# Designing a minibinder against a Levilactobacillus metallopeptidase

The target is a peptidase metallopeptidase domain-containing protein from Levilactobacillus.

Target sequence: MTTHRLKDLIRITSCFLALTLCLWGLPTAASAAPVIRTPHWGSWQTRTITYHYPGKSTYYRSIWRQAATQWNRTGAIRLKRVQRARHADVVVKTANVGMTYSGRTHYRYRPQKNGHVIVAAKATLNHKVLSTYRYTKQQRINVAAHEIGHAIGLGHSKCPKSVMHATNRHARVNRQDRLALKRAYKSQGS

Starting binder: MSWESIYAELDRIDELLAEPPREPASFRFLGVEITITEPGDDGSYSGTYFMFALDALRELLAR

Co-folded model of the target and the binder:
Amino acid sequence: MTTHRLKDLIRITSCFLALTLCLWGLPTAASAAPVIRTPHWGSWQTRTITYHYPGKSTYYRSIWRQAATQWNRTGAIRLKRVQRARHADVVVKTANVGMTYSGRTHYRYRPQKNGHVIVAAKATLNHKVLSTYRYTKQQRINVAAHEIGHAIGLGHSKCPKSVMHATNRHARVNRQDRLALKRAYKSQGS
Amino acid sequence: MSWESIYAELDRIDELLAEPPREPASFRFLGVEITITEPGDDGSYSGTYFMFALDALRELLAR
């Protein structure tokens, strides 16, 4: 074996070994992938939160109920439907306006140093936008769940798979959304 | 306007809403005026979150 062939073999082997080690390094990068936490901005003073649907649509009543079910499955809080608005913490409803939003949450709070106390909220689905852009029922449930998420004290998440993602109508309540509720409500009674 | 610019503006909105100011503030986004906070008579404040149909619009325009 000539000296040139040995040097070439060592160089080829070293490049292949370096490439192999880089590929094996990819699992380290996957294990180091940052966890994107869903943020919270406030909480109700109890973990049982009441909601009322004043509309007459059985279709949208079912949408809001299924959206509330997504959050109730977390076990972190309990959304309970009530028959009268005066007993409701959150009012859930529809609008039919020419705006570009699919959903909206209007909220009131009292400022606190360590988190805001929510005192009222209204969550709205915009039927005109949802119908014009042909949202499926499941997508409308996901938007409703997103708006309820704001009404129970969550902000927008950068995680594409979080229901609290600012624009992704396909995402449902995920583990980071559940953990955010646990953080926001850790000091609250049942 | 680019999609990157739109999403960067959403990021700025999210930062404002995470720590809302105690004074009235609003801005415009996609033709909508968004109120960050608004004081009430009882020492409470109000604000609004929006979910925009941007993913649906983006899918439509990609066809």

All structures and binding outcomes here are computed predictions, with no measurements behind them.

## Strand 3 and the loop that follows

Trial 1. Carrying Y49R/F52Y, the binder is predicted to attach about as firmly as the starting design, which remains the running best. On binder strand 3, Y49 lies against the target's W41, Y107, H150 and G155. Arginine gives up W41 and G155 but hydrogen-bonds to the target's H156. In the next binder loop, residue 52 leaves the target's T100 and Y101 for H156 and a backbone hydrogen bond with A166. The gains and losses may cancel.

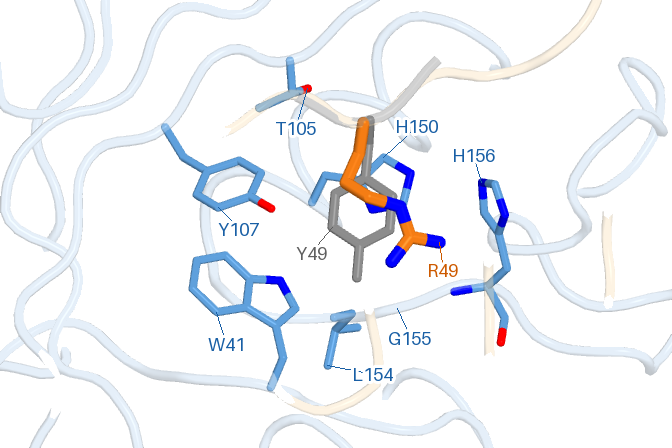
Y49R near the target's W41, Y107, H150 and H156, with the old side chain gray, the new one orange and target residues blue. The close-ups each come from a single predicted structure, whose polar contacts are dashed; the description keeps to bonds found in a majority of the models.

Trial 2. Put simply, A53P should make the binder stick more tightly, and it joins the running best. The alanine, in the loop before binder helix 2, makes a backbone hydrogen bond with the target's T100. Proline loses that bond but rests against the target's Y101, V129 and Y133. Its nonpolar ring plausibly suits this largely aromatic patch and may also stiffen the loop.

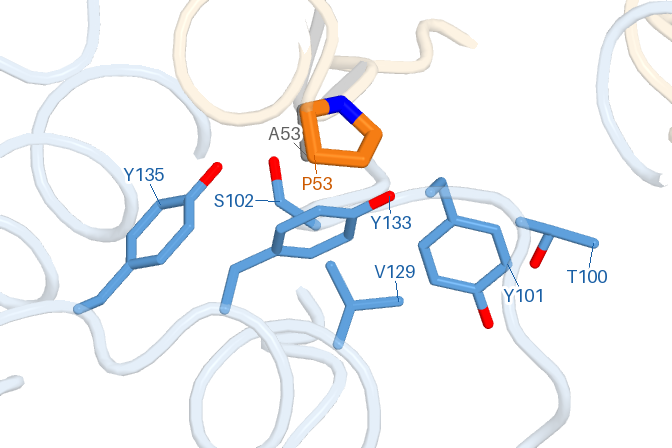
A53P among the target's Y101, V129 and Y133, with the old binder overlaid on the new pose.

## Helix 2 and the paired strands

Trial 3. When introduced into this binder, D55E severely impairs predicted binding and is dropped. On binder helix 2, D55 touches the target's T167 and holds R169 through both a salt bridge and a hydrogen bond to its backbone. Glutamate keeps the salt bridge, loses the rest and leans on the target's Y133, while the binder shifts position. In this design, the extra length seems to disturb a close fit.

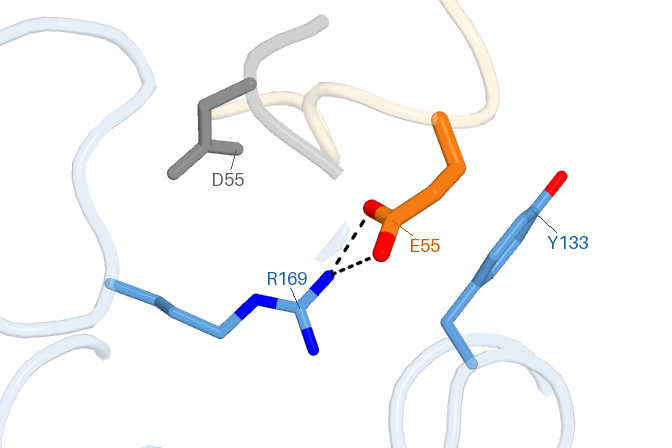
D55E beside the target's Y133 and R169, with the old binder overlaid on the new pose.

Trial 4. Y45R is expected to weaken binding greatly and is not kept. On binder strand 3, both side chains lie against the target's Y109 and P111, and the backbone pairing with Y109 survives, although the pose moves. The contacts alone do not explain the loss. A flat ring may fit better here than a flexible positive chain so near the target's R108 and R110.

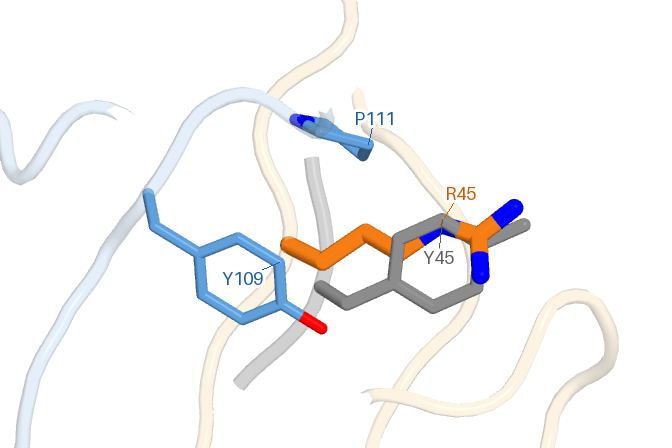
Y45R next to the target's Y109 and P111.

Trial 5. Owing to Y49W/E59R, the modelled complex weakens sharply, so the running best stands. Tryptophan keeps the target partners of the binder's Y49, but the pose shifts. On binder helix 2, E59 forms a salt bridge with the target's R169, whereas arginine finds no lasting partner. Charge reversal and the bulkier ring are both possible causes.

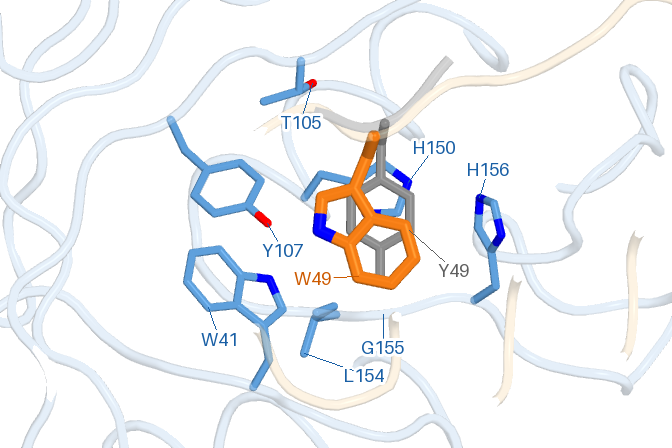
Y49W among the target's W41, Y107, H150 and H156.

Trial 6. Relative to the running best, I6V/D55K makes the predicted interaction much weaker and is discarded. Position 6, on binder helix 1, has no persistent target contact as either residue. Lysine at binder position 55 loses the target's T167 and R169 and touches only Y133. Replacing an arginine's acidic partner with a positive charge is the likelier cause, though I6V could affect the binder's own fold.

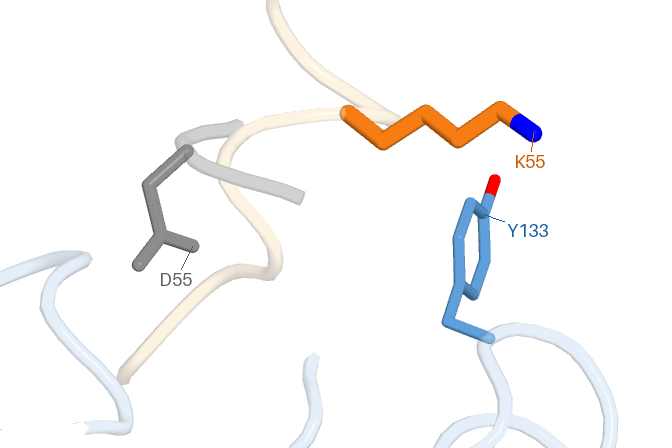
D55K near the target's Y133, with the old binder overlaid on the new pose.

Trial 7. Carrying M51V/D55Y, the binder is predicted to attach far less firmly, and neither change is kept. In the running best, M51 on strand 3 pairs its backbone with the target's S102 and G103 and reaches among V143, H146, A166, T167 and N168. Valine is probably too short for that pocket, and tyrosine at binder position 55 cannot form a salt bridge with the target's R169. The variant has no reliable pose, so its contacts cannot be read.

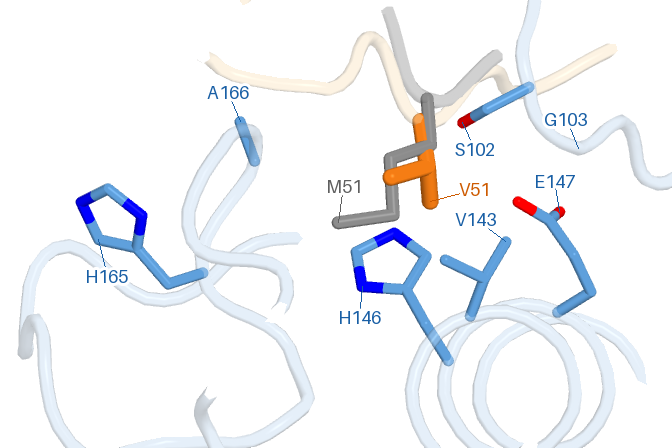
M51V with the target's S102, G103, V143, H146 and A166.

Trial 8. Put simply, Y45R/F52Y should make the binder stick much less tightly, and the pair is dropped. The binder's R45 again retains the target's Y109 and P111, while residue 52 keeps Y101 but loses T100. Y45R alone gives a large predicted loss in trial 4, so it could account for this one, and F52Y offers no rescue.

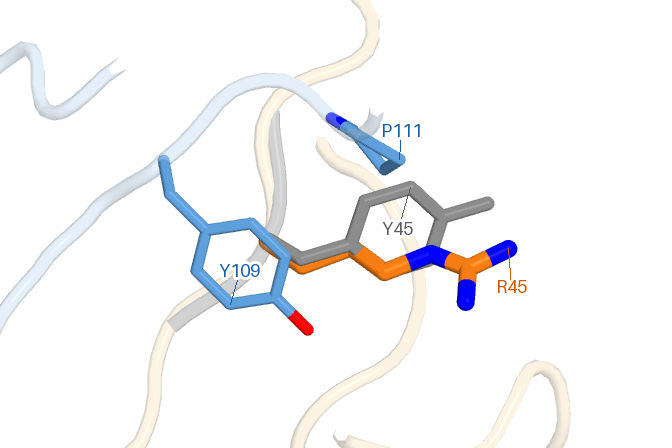
Y45R alongside the target's Y109 and P111.

## The central strand and its flanking helices

Trial 9. When introduced into this binder, A18R/F50H improves predicted binding, and both changes join A53P in the running best. On binder helix 1, arginine reaches the target's P39, where alanine has no regular contact. On strand 3, histidine keeps the phenylalanine's contacts with the target's Y101 and R104 and adds a backbone hydrogen bond to H156.

Nearby, the binder's F52 trades the target's Y101 for a backbone bond with A166. The binder's D55 and E59 now meet the target's Y133, and D55 holds R169 by the salt bridge alone. Longer reach at position 18 or a smaller, polar ring at 50 could help, but neither is tested alone.

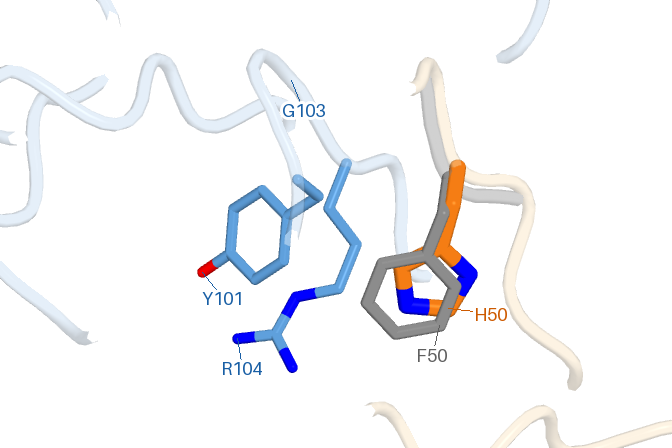
F50H near the target's Y101, G103 and R104.

Trial 10. D55E/L57I is expected to leave binding about as it is, so the running best stays. The binder's E55 keeps the aspartate's contact with the target's Y133 and salt bridge with R169. Residue 57, also on helix 2, only grazes the target's T167 in either form. The contrast with trial 3 may arise because D55 has already given up the contacts that glutamate loses there, though L57I could also contribute.

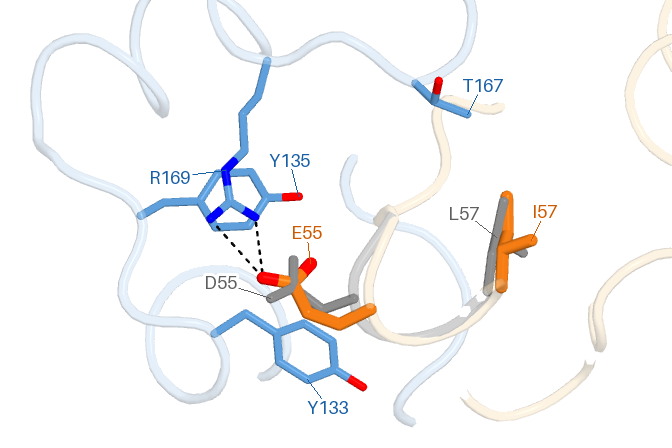
D55E/L57I with the target's Y133, Y135, T167 and R169.

Trial 11. Owing to Y49H/M51L, the predicted complex weakens greatly, and both changes are dropped. Histidine at binder position 49 hydrogen-bonds to the target's H150 but no longer covers W41, G155 or H156. Leucine at 51 keeps most of methionine's partners, losing the target's N168 and leaning on G103. The backbone bonds from the binder's H50 to the target's H156 and from F52 to A166 also vanish. A smaller ring, a branched chain or both may seat the strand less well.

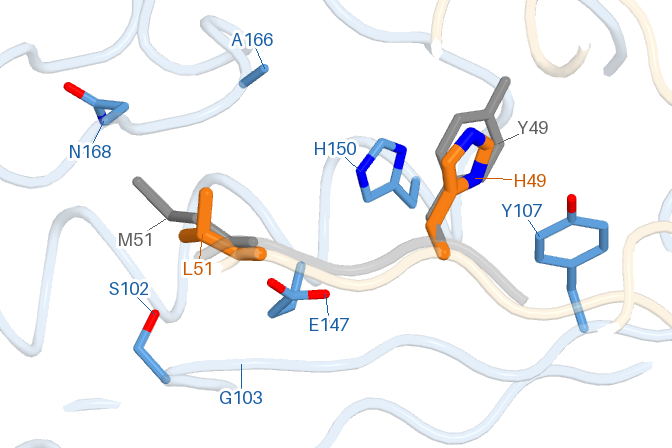
Y49H/M51L among the target's G103, Y107, H150, A166 and N168.

Trial 12. Relative to the running best, L54E makes the predicted interaction neither clearly stronger nor weaker, and it is not adopted. On binder helix 2, leucine rests on the target's T167, which glutamate only brushes. The binder's Y7 meanwhile gains the target's H165. The leucine contact appears to be dispensable.

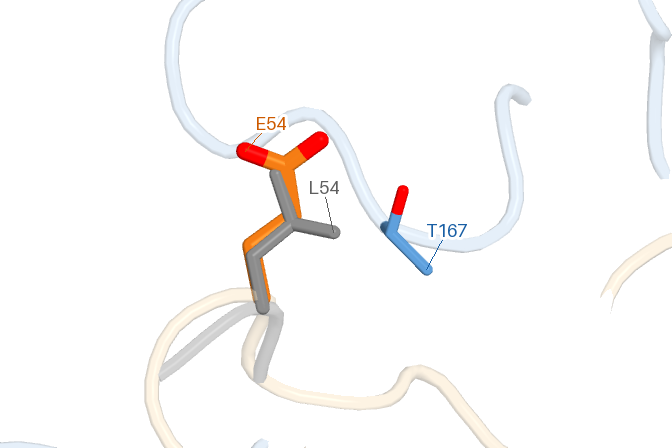
L54E beside the target's T167.

## The loop before helix 2 and the helical contacts

Trial 13. Carrying L17N/F52A, the binder is predicted to attach far less firmly, and the pair is set aside. No dependable pose emerges. In the running best, L17 on helix 1 only skims the target's W41 and Y107, and F52 meets A166 through its backbone. These light contacts do not explain so large a loss. Removing two hydrophobic side chains might instead undermine the binder's own shape.

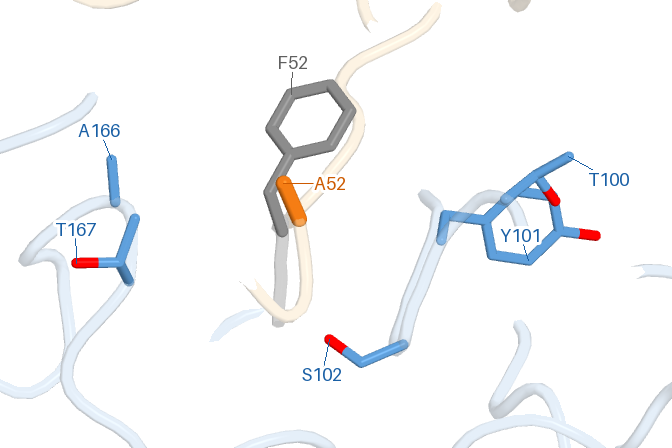
F52A near the target's T100, Y101, A166 and T167.

Trial 14. Put simply, P53S should leave the binder sticking about as before, and proline stays. Serine gives up the packing against the target's Y101, V129 and Y133, but restores the backbone bond with T100 and hydrogen-bonds to Y135. The binder's A56 and L57 also reach the target's T100. Polar bonds seem able to replace the ring's packing, so proline's rigidity is probably not essential.

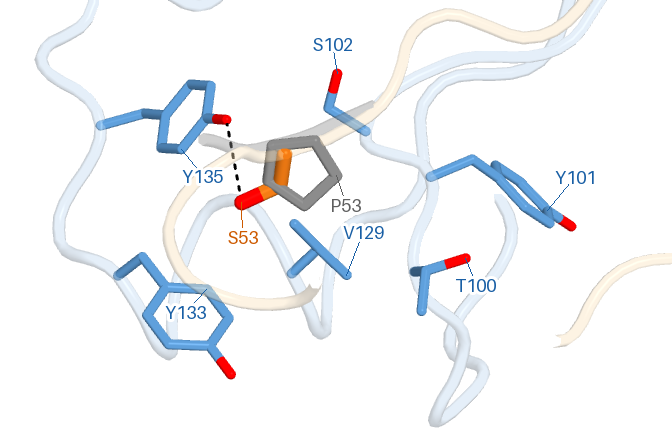
P53S among the target's T100, Y101, V129, Y133 and Y135.

Trial 15. When introduced into this binder, R18G/E59S severely impairs predicted binding and is not kept. Glycine at binder position 18 loses the target's P39 and barely reaches W41. Serine at 59 loses both the hydrogen bond and the packing with the target's Y133. Either loss could matter, and glycine may also loosen helix 1.

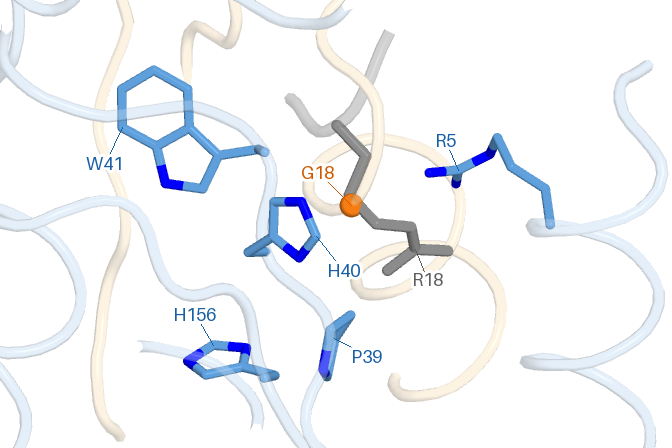
R18G near the target's P39 and W41.

## What the target wants from a binder

The best design carries A18R/F50H/A53P. It is predicted to bind far better than the start, with a confidently modelled interface.

Final sequence: MSWESIYAELDRIDELLREPPREPASFRFLGVEITITEPGDDGSYSGTYHMFPLDALRELLAR

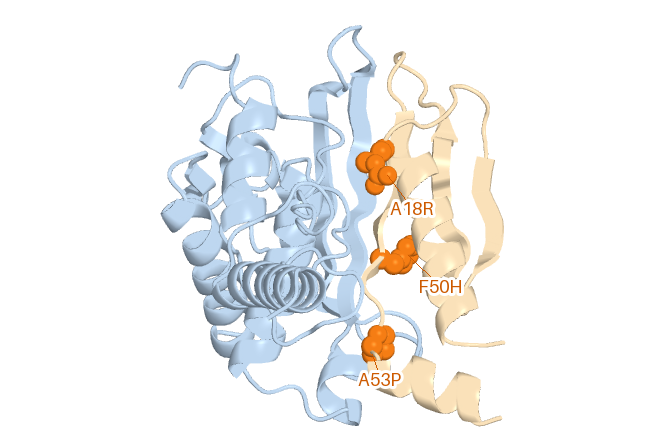
The final complex, with the target pale blue, the binder pale orange and side chains that differ from the start as orange spheres.

The predictions favor a binder strand, residues 45 to 51, that pairs its backbone with the target between S102 and Y109. On it, they favor tyrosine at 45 against the target's Y109 and P111, tyrosine at 49 spanning W41, Y107 and H150, and a long, unbranched methionine at 51 beside V143 and H146. Arginine at 49 is tolerated alongside F52Y.

Around that strand, they favor proline or serine at binder position 53 among the target's tyrosines, an acid at 55 facing R169, and glutamate at 59 reaching Y133. Aspartate is the safer acid at 55. The binder's R18 and H50 are favored as a pair, while position 54 accepts leucine or glutamate.

The clearest change to avoid is Y45R. With less certainty, because they come in pairs, the predictions also disfavor a positive charge at binder position 55 or 59, tryptophan or histidine at 49, branched side chains at 51, and the combinations L17N/F52A and R18G/E59S.